Interviewer: What is the target?

Designer: A putative bacterial transcriptional regulator of the XRE family, possibly just one domain of it.

Interviewer: The target sequence is MMAYANKAFDAFTVKLGRKIQELREAKGYSQEKLAYLSDLDRVSIGYIEQGRRSPKLSTLFVLAKQLDVSVADFFTGL

The starting minibinder is QKLSAAELLFEFKKKFAELFDEFTKKGSSKKLLKEVKEFWSDFMKEFSKFEDLDEDQEDNLRELAEAIKKLIEKMEKAQ

Predicted complex (target, then binder):
Amino acid sequence: MMAYANKAFDAFTVKLGRKIQELREAKGYSQEKLAYLSDLDRVSIGYIEQGRRSPKLSTLFVLAKQLDVSVADFFTGL
Amino acid sequence: QKLSAAELLFEFKKKFAELFDEFTKKGSSKKLLKEVKEFWSDFMKEFSKFEDLDEDQEDNLRELAEAIKKLIEKMEKAQ
Repeated sequence: MMAYANKAFDAFTVKLGRKIQELREAKGYSQEKLAYLSDLDRVSIGYIEQGRRSPKLSTLFVLAKQLDVSVADFFTGL
Repeated sequence: QKLSAAELLFEFKKKFAELFDEFTKKGSSKKLLKEVKEFWSDFMKEFSKFEDLDEDQEDNLRELAEAIKKLIEKMEKAQ
């Protein structure tokens, strides 16, 4: 059994990933651009946005900085 | 029914983000510092009960623990 698959289908992780995607798209960034600015690989951004990976707190802070939002904004409505 | 370790980590990351945002917007206060210290106590209590954390969950736990401790230290210096 694939451990990431179990984490990826958690309802809250999926909603968090969708919020990150929304904020990225609002900034006008591709996944590749955000990964570059955040010093992450693009596959990690894809997995996070699909809810297949729950981002670490440090990752959330880096993403928030590049997207010009607070980390709390990722959790709005969750 | 108890939350899984993954669900609990998510809830604690969410709560930390909310407390941190309040600190950045409003600064330190005795009330907010008390809330963050109570959050630290809750965090330690809940995760002391888990015996079978995987390596990724342990990394997340350590990272969150350090973040909470650093926030408390920063708030105490600002008092």

Where do they meet?

Designer: The binder's first helix covers a hydrophobic patch including the target's Phe12, Leu16, Leu57, Phe61 and Phe75. Its first and third helices also hydrogen-bond to the target's Ser54 to Ser58 stretch. All structures and outcomes here are predictions, with no affinity measurements behind them.

Interviewer: What about tyrosine in place of the binder's Ala17, with threonine in place of Asp54?

Designer: Ala17 nestles against the target's Val71, Ala72 and Phe75, while Asp54, in a loop, has no lasting contact. The design ranks far worse than the start, with no reliable placement on the target. A tyrosine ring probably cannot fit there, though the mutations are not separated.

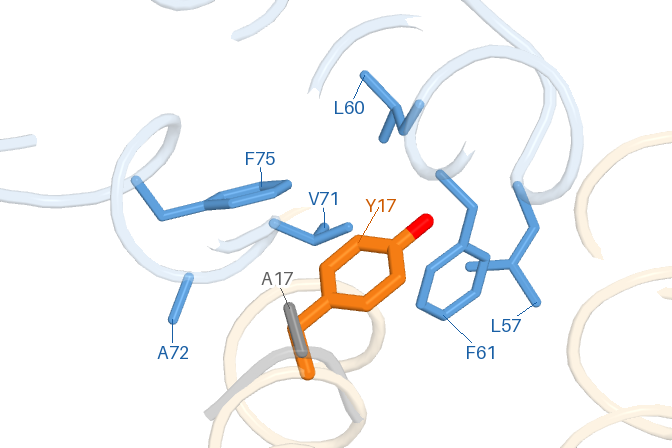
Tyrosine (orange) in place of Ala17 (gray), with target residues including Val71, Ala72 and Phe75 in blue. Throughout, dashed lines are the polar contacts of just the one model drawn; the text follows the consensus of the predictions, so the two can differ.

Interviewer: And alanine in place of Phe10, with leucine in place of Phe16?

Designer: Phe10 rests against the target's Phe12, Leu16 and Phe75, and Phe16 against its Leu57 and Phe61. This scores far below the start, and its docking is uncertain. Shrinking both rings likely leaves the hydrophobic patch poorly covered.

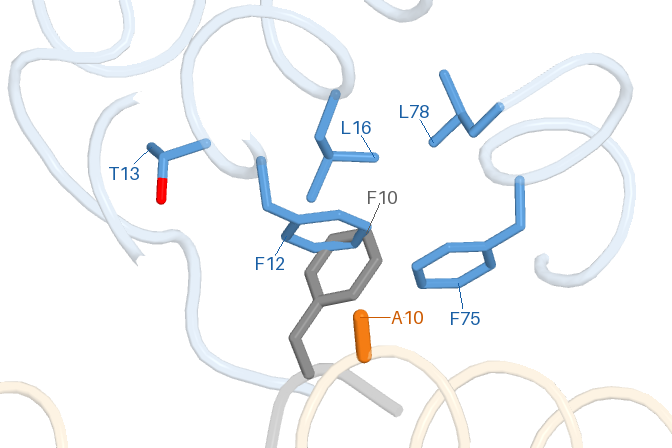
Alanine in place of Phe10, near the target's Phe12, Leu16 and Phe75.

Interviewer: Glutamine in place of Asn60?

Designer: Asn60, on the third helix, only grazes the target's Pro55 and Lys56. The design ranks better and becomes the best design so far. Gln60 hydrogen-bonds to the target's Ser54 backbone and lies against Lys56. Its extra methylene seems to bring the amide within reach.

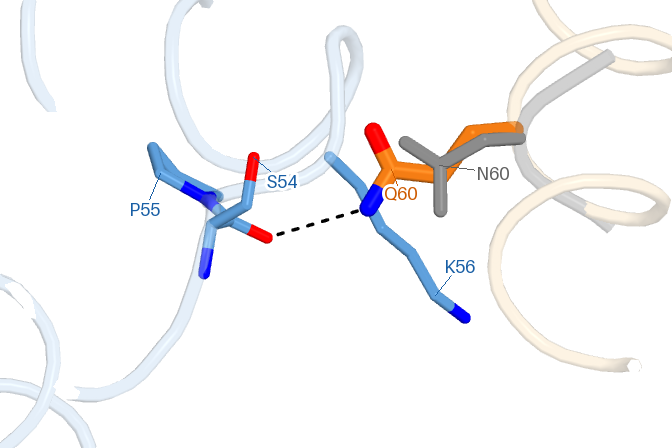
Glutamine in place of Asn60, beside the target's Ser54, Pro55 and Lys56.

Interviewer: Tyrosine in place of that Gln60, and leucine in place of Glu63?

Designer: Gln60 holds the contacts just described. Glu63 touches the target's Leu57 and Ser58, hydrogen-bonding to both backbones and the serine side chain. The pair falls far below the best design so far, with no trustworthy binding mode. Leucine cannot make those bonds, and tyrosine may be too bulky to stand in for glutamine.

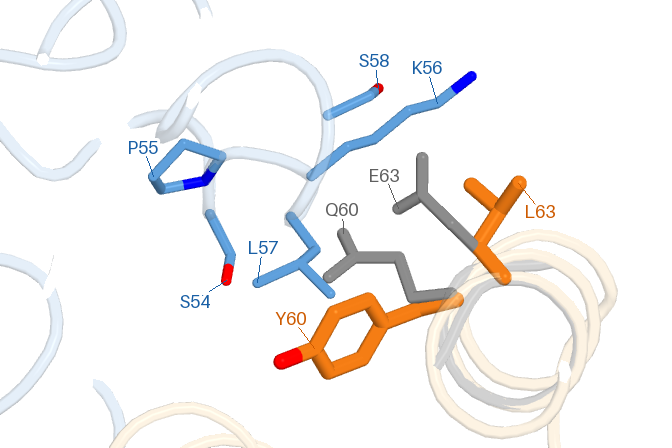
Tyrosine in place of Gln60 and leucine in place of Glu63, laid onto the earlier pose by the target's Ser54 to Ser58.

Interviewer: Glutamine in place of Lys13, plus glycine in place of Ala17?

Designer: Lys13 hydrogen-bonds to the target's Ser54 and Pro55 backbone, and Ala17 sits by its Val71, Ala72 and Phe75. The result ranks far worse, without a dependable pose. Glutamine loses lysine's charge and reach, while glycine removes a methyl and tends to loosen helices. Either could contribute.

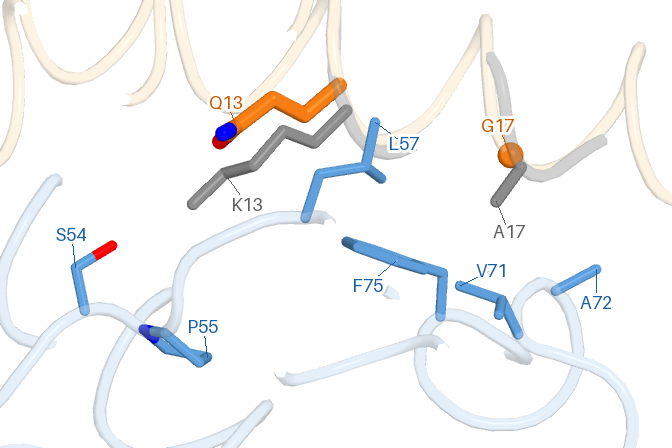
Glutamine in place of Lys13 and glycine in place of Ala17, laid onto the earlier pose near the target's Ser54, Pro55 and Phe75.

Interviewer: Leucine in place of Phe16, with arginine in place of Glu63?

Designer: Both original residues touch the target's Leu57, with Phe16 also meeting Phe61 and Glu63 bonding around Ser58. This scores far below the best design so far and cannot be placed with confidence. Arginine cannot accept hydrogen bonds as glutamate does, and the smaller leucine may add to the loss.

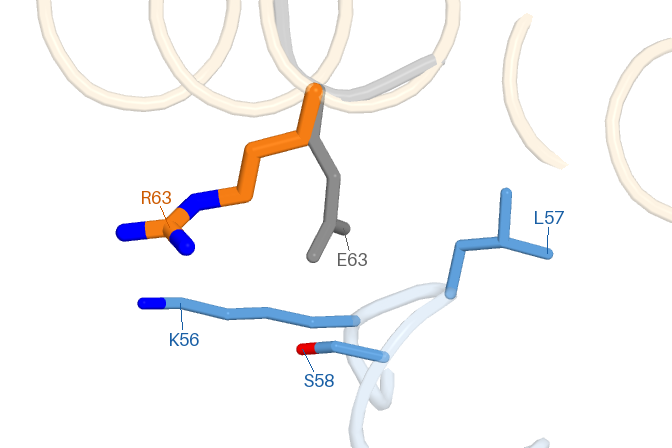
Arginine in place of Glu63, laid onto the earlier pose by the target's Lys56, Leu57 and Ser58.

Interviewer: Asparagine in place of Ala6, with glutamine in place of Lys13?

Designer: Ala6 touches the target's Phe9, and Lys13 bonds to its Ser54 and Pro55. The design ranks worse. Asn6 has no steady partner, and Gln13 leans on the target's Phe75 without either bond. Binder Glu7 gains contact with the target's Phe12, and Gln60 another bond to Ser54, apparently too little to compensate.

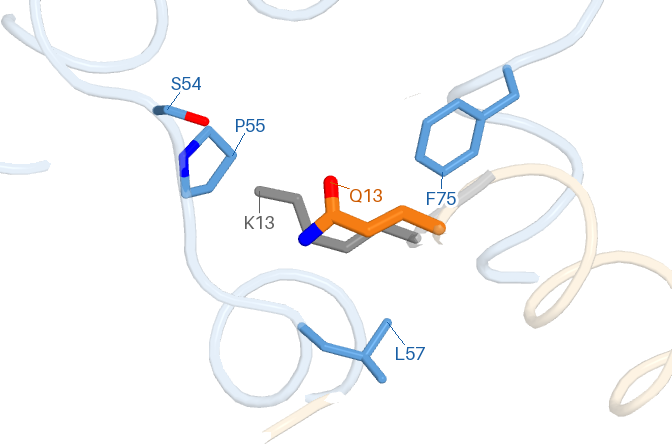
Glutamine in place of Lys13, near the target's Ser54, Pro55 and Phe75.

Interviewer: Proline in place of Lys2, and glutamate in place of Lys13?

Designer: Lys2 has no regular target contact, unlike Lys13 with its bonds to the target's Ser54 and Pro55. This lands far below the best design so far. Pro2 stays clear, and Glu13 merely touches the target's Leu57. Despite some new contacts, Gln60 loses its backbone bond and Glu63 its packing against the target's Leu57 and Ser58. Reversing the charge at position 13 plausibly unsettles this polar edge.

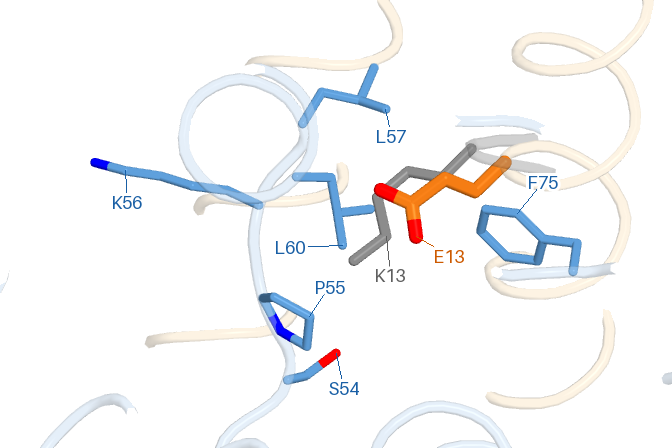
Glutamate in place of Lys13, near the target's Ser54, Pro55 and Leu57.

Interviewer: Arginine in place of Glu46, and isoleucine in place of Met75?

Designer: Neither original residue, on the second and third helices respectively, keeps contact with the target. The design scores above the best design so far, so both mutations carry forward. The replacements stay off the target too, and contacts do not explain the gain.

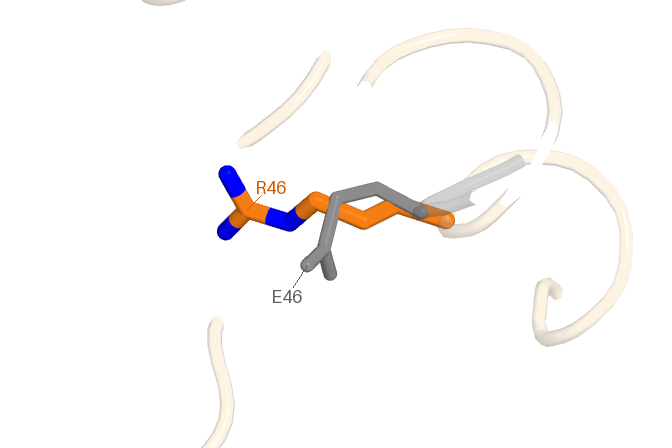
Arginine in place of Glu46, with no target residue close enough to draw.

Interviewer: Asparagine in place of Ala6, by itself?

Designer: Ala6 now has no steady contact. The design ranks about the same and is not kept. Asn6 just brushes the target's Lys7. That suggests the earlier drop with this mutation comes mainly from losing Lys13.

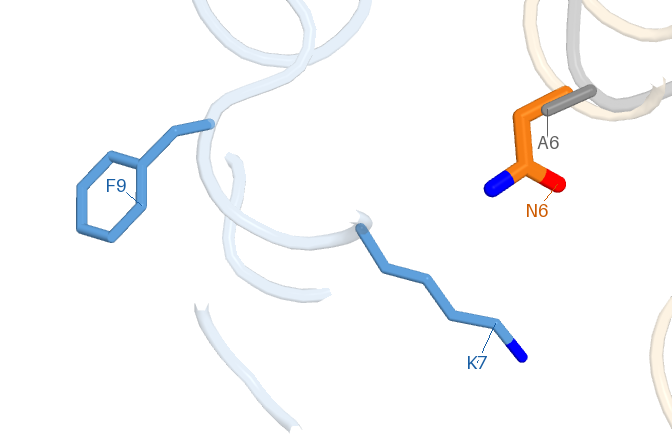
Asparagine in place of Ala6, near the target's Lys7 and Phe9.

Interviewer: Glycine in place of Lys13, with asparagine in place of Asp21?

Designer: Lys13 bonds to the target's Ser54 and Pro55, and Asp21 lies against its Ala72. The pair ranks far worse, leaving no credible pose. Glycine removes the bonding side chain and may weaken the helix; the asparagine's share is unknown.

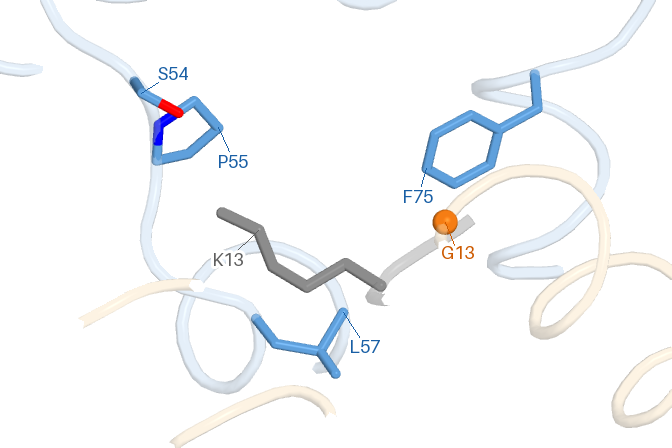
Glycine in place of Lys13, near the target's Ser54, Pro55 and Leu57.

Interviewer: Arginine in place of Phe10, and glutamate in place of Asp59?

Designer: Phe10 now touches the target's Leu78 as well as Phe12, Leu16 and Phe75, whereas Asp59 has no lasting partner. This scores far below the best design so far, with its position on the target unresolved. A charge in that hydrophobic pocket is the likelier cause.

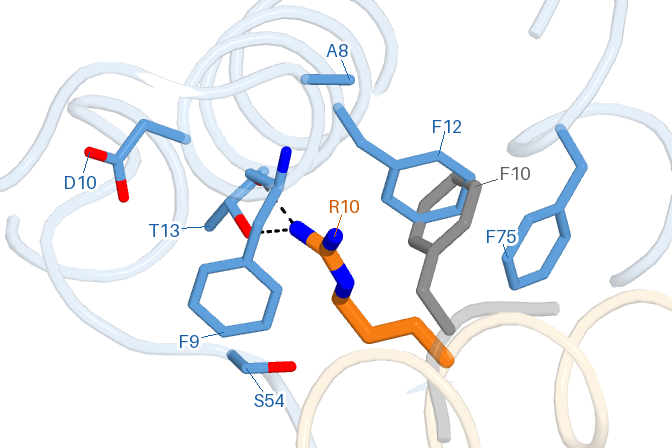
Arginine in place of Phe10, with target residues including Asp10, Phe12 and Phe75.

Interviewer: Leucine in place of Glu11, and alanine in place of Phe47?

Designer: Glu11 skims the target's Phe12, and Phe47, on the second helix, has no steady target contact. The design ranks better, making it the best design so far. Leu11 still only skims, and Ala47 stays away. Binder Lys13 gains contact with the target's Leu57, while Lys14 loses a bond to its Leu78 backbone. Leucine may suit the hydrophobic neighborhood, but the contacts explain little and neither mutation is isolated.

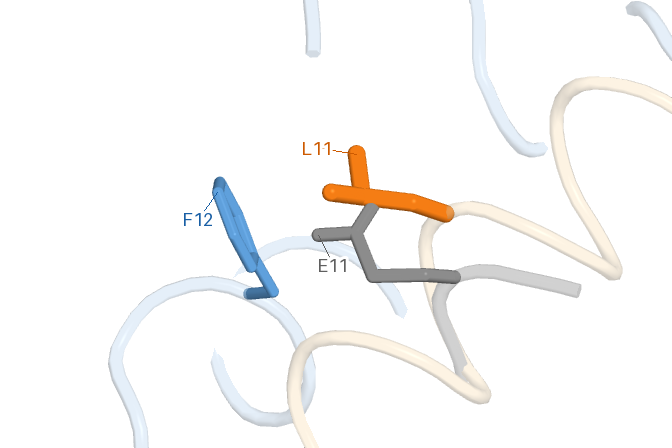
Leucine in place of Glu11, beside the target's Phe12.

Interviewer: Tryptophan in place of Phe10, with glutamine in place of Lys14?

Designer: Phe10 fills its pocket, and Lys14 lies along the target's Phe75. The outcome is far below the best design so far. Trp10 hydrogen-bonds to the target's Phe12 backbone but loses Leu16, while Gln14 still meets Phe75. Binder Lys13 comes off the target's Leu57, and Asp54 no longer nestles against its Lys7. The larger ring may sit less deeply.

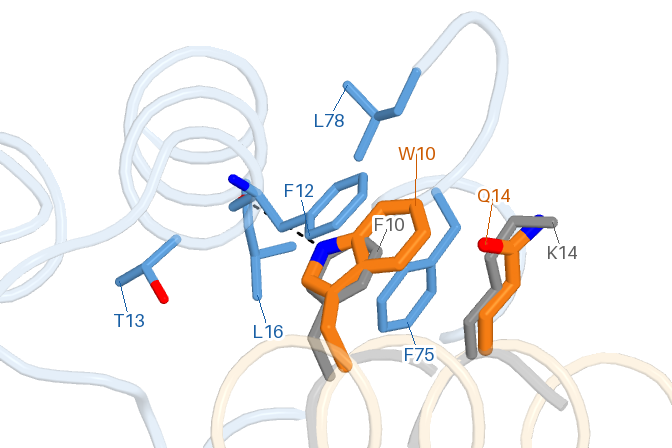
Tryptophan in place of Phe10 and glutamine in place of Lys14, near the target's Phe12, Leu16 and Phe75.

Interviewer: Glutamine in place of Lys13, with threonine in place of Asp54?

Designer: Besides its hydrogen bonds, Lys13 now lies against the target's Leu57 and Phe75, and Asp54 forms a salt bridge with the target's Lys7. The design ranks worse. Gln13 keeps only the Pro55 bond, and Thr54 makes no steady contact. Binder Ala6 and Glu7 pick up the target's Phe9, which apparently does not repay those losses.

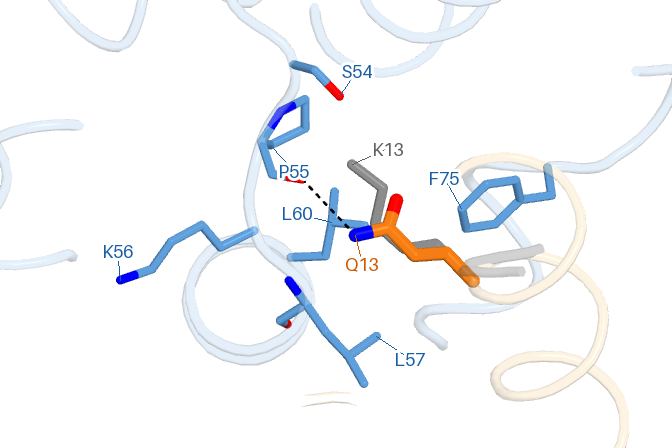
Glutamine in place of Lys13, near the target's Ser54, Pro55, Leu57 and Phe75.

Interviewer: Tryptophan in place of Phe10 alone?

Designer: Phe10 touches the target's Phe12, Leu16, Phe75 and Leu78. This scores below the best design so far. Trp10 again gains the backbone bond and loses Leu16, and binder Asp54 loses its packing against the target's Lys7. Fit seems to outweigh the added bond. The drop is smaller than with Gln14 alongside, suggesting Lys14 also matters.

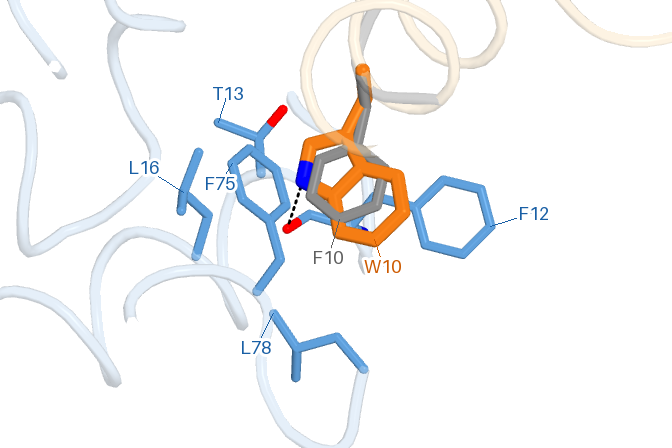
Tryptophan in place of Phe10, near the target's Phe12, Leu16, Phe75 and Leu78.

Interviewer: Tyrosine in place of Phe20, and alanine in place of Lys77?

Designer: Phe20 meets the target's Phe61, and Lys77 has no regular contact. The design ranks level with the best design so far and is not adopted. Tyr20 preserves the ring contact, so there appears to be room for a hydroxyl. Ala77 stays clear, and Asp54 loses its packing against the target's Lys7.

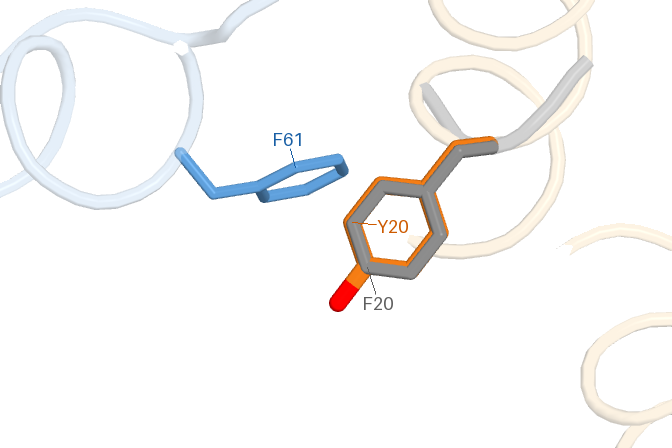
Tyrosine in place of Phe20, beside the target's Phe61.

Interviewer: Tryptophan in place of Phe10, with serine in place of Lys14?

Designer: Both original residues touch the target's Phe75, with Phe10 filling the adjoining pocket. The pair ranks far worse. The binder shifts, and neither replacement holds a steady contact. Lys13 leaves the target's Leu57, and Asp54's salt bridge breaks. Short serine probably cannot supply the support lysine gives beside an already awkward tryptophan.

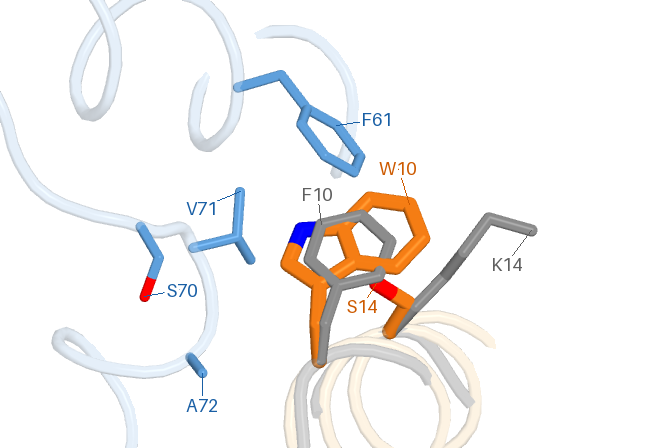
Tryptophan in place of Phe10 and serine in place of Lys14, the old binder laid onto the new pose, with the target's Phe61, Ser70, Val71 and Ala72.

Interviewer: Which design is best overall?

Designer: The one carrying Leu11, Arg46, Ala47, Gln60 and Ile75. It ranks far better than the start, with a confidently predicted interface.

Its sequence is QKLSAAELLFLFKKKFAELFDEFTKKGSSKKLLKEVKEFWSDFMKRASKFEDLDEDQEDQLRELAEAIKKLIEKIEKAQ

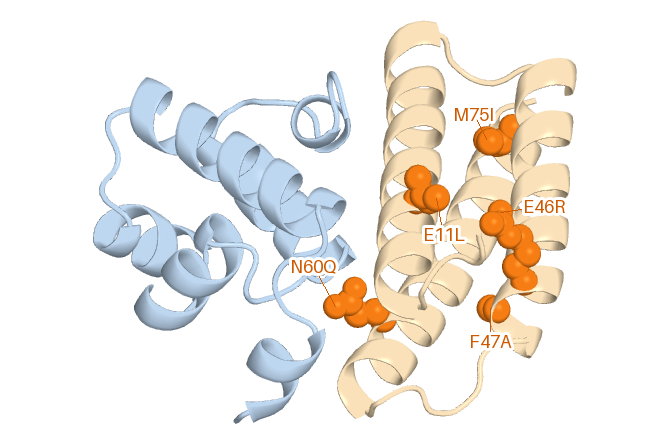
The final complex, target pale blue and binder pale orange, with side chains that differ from the start as orange spheres.

Interviewer: What does this target want from a binder?

Designer: The predictions favor a closely fitted first helix: phenylalanine at binder position 10 for the pocket by the target's Phe12, Leu16 and Phe75, rings at 16 and 20 against its Phe61, and a small alanine at 17. Lysine at 14 lies along the target's Phe75.

At the polar edge, they favor binder Lys13, Gln60 and Glu63 bonding to the target's Ser54 to Ser58, and Asp54 pairing with its Lys7. They disfavor replacing Lys13, shortening Lys14, resizing Phe10 or Ala17, putting charge in the pocket, and removing Glu63's carboxylate. Most of those warnings rest on paired mutations; the preferences for Phe10 over tryptophan and Gln60 over asparagine have direct support from single ones.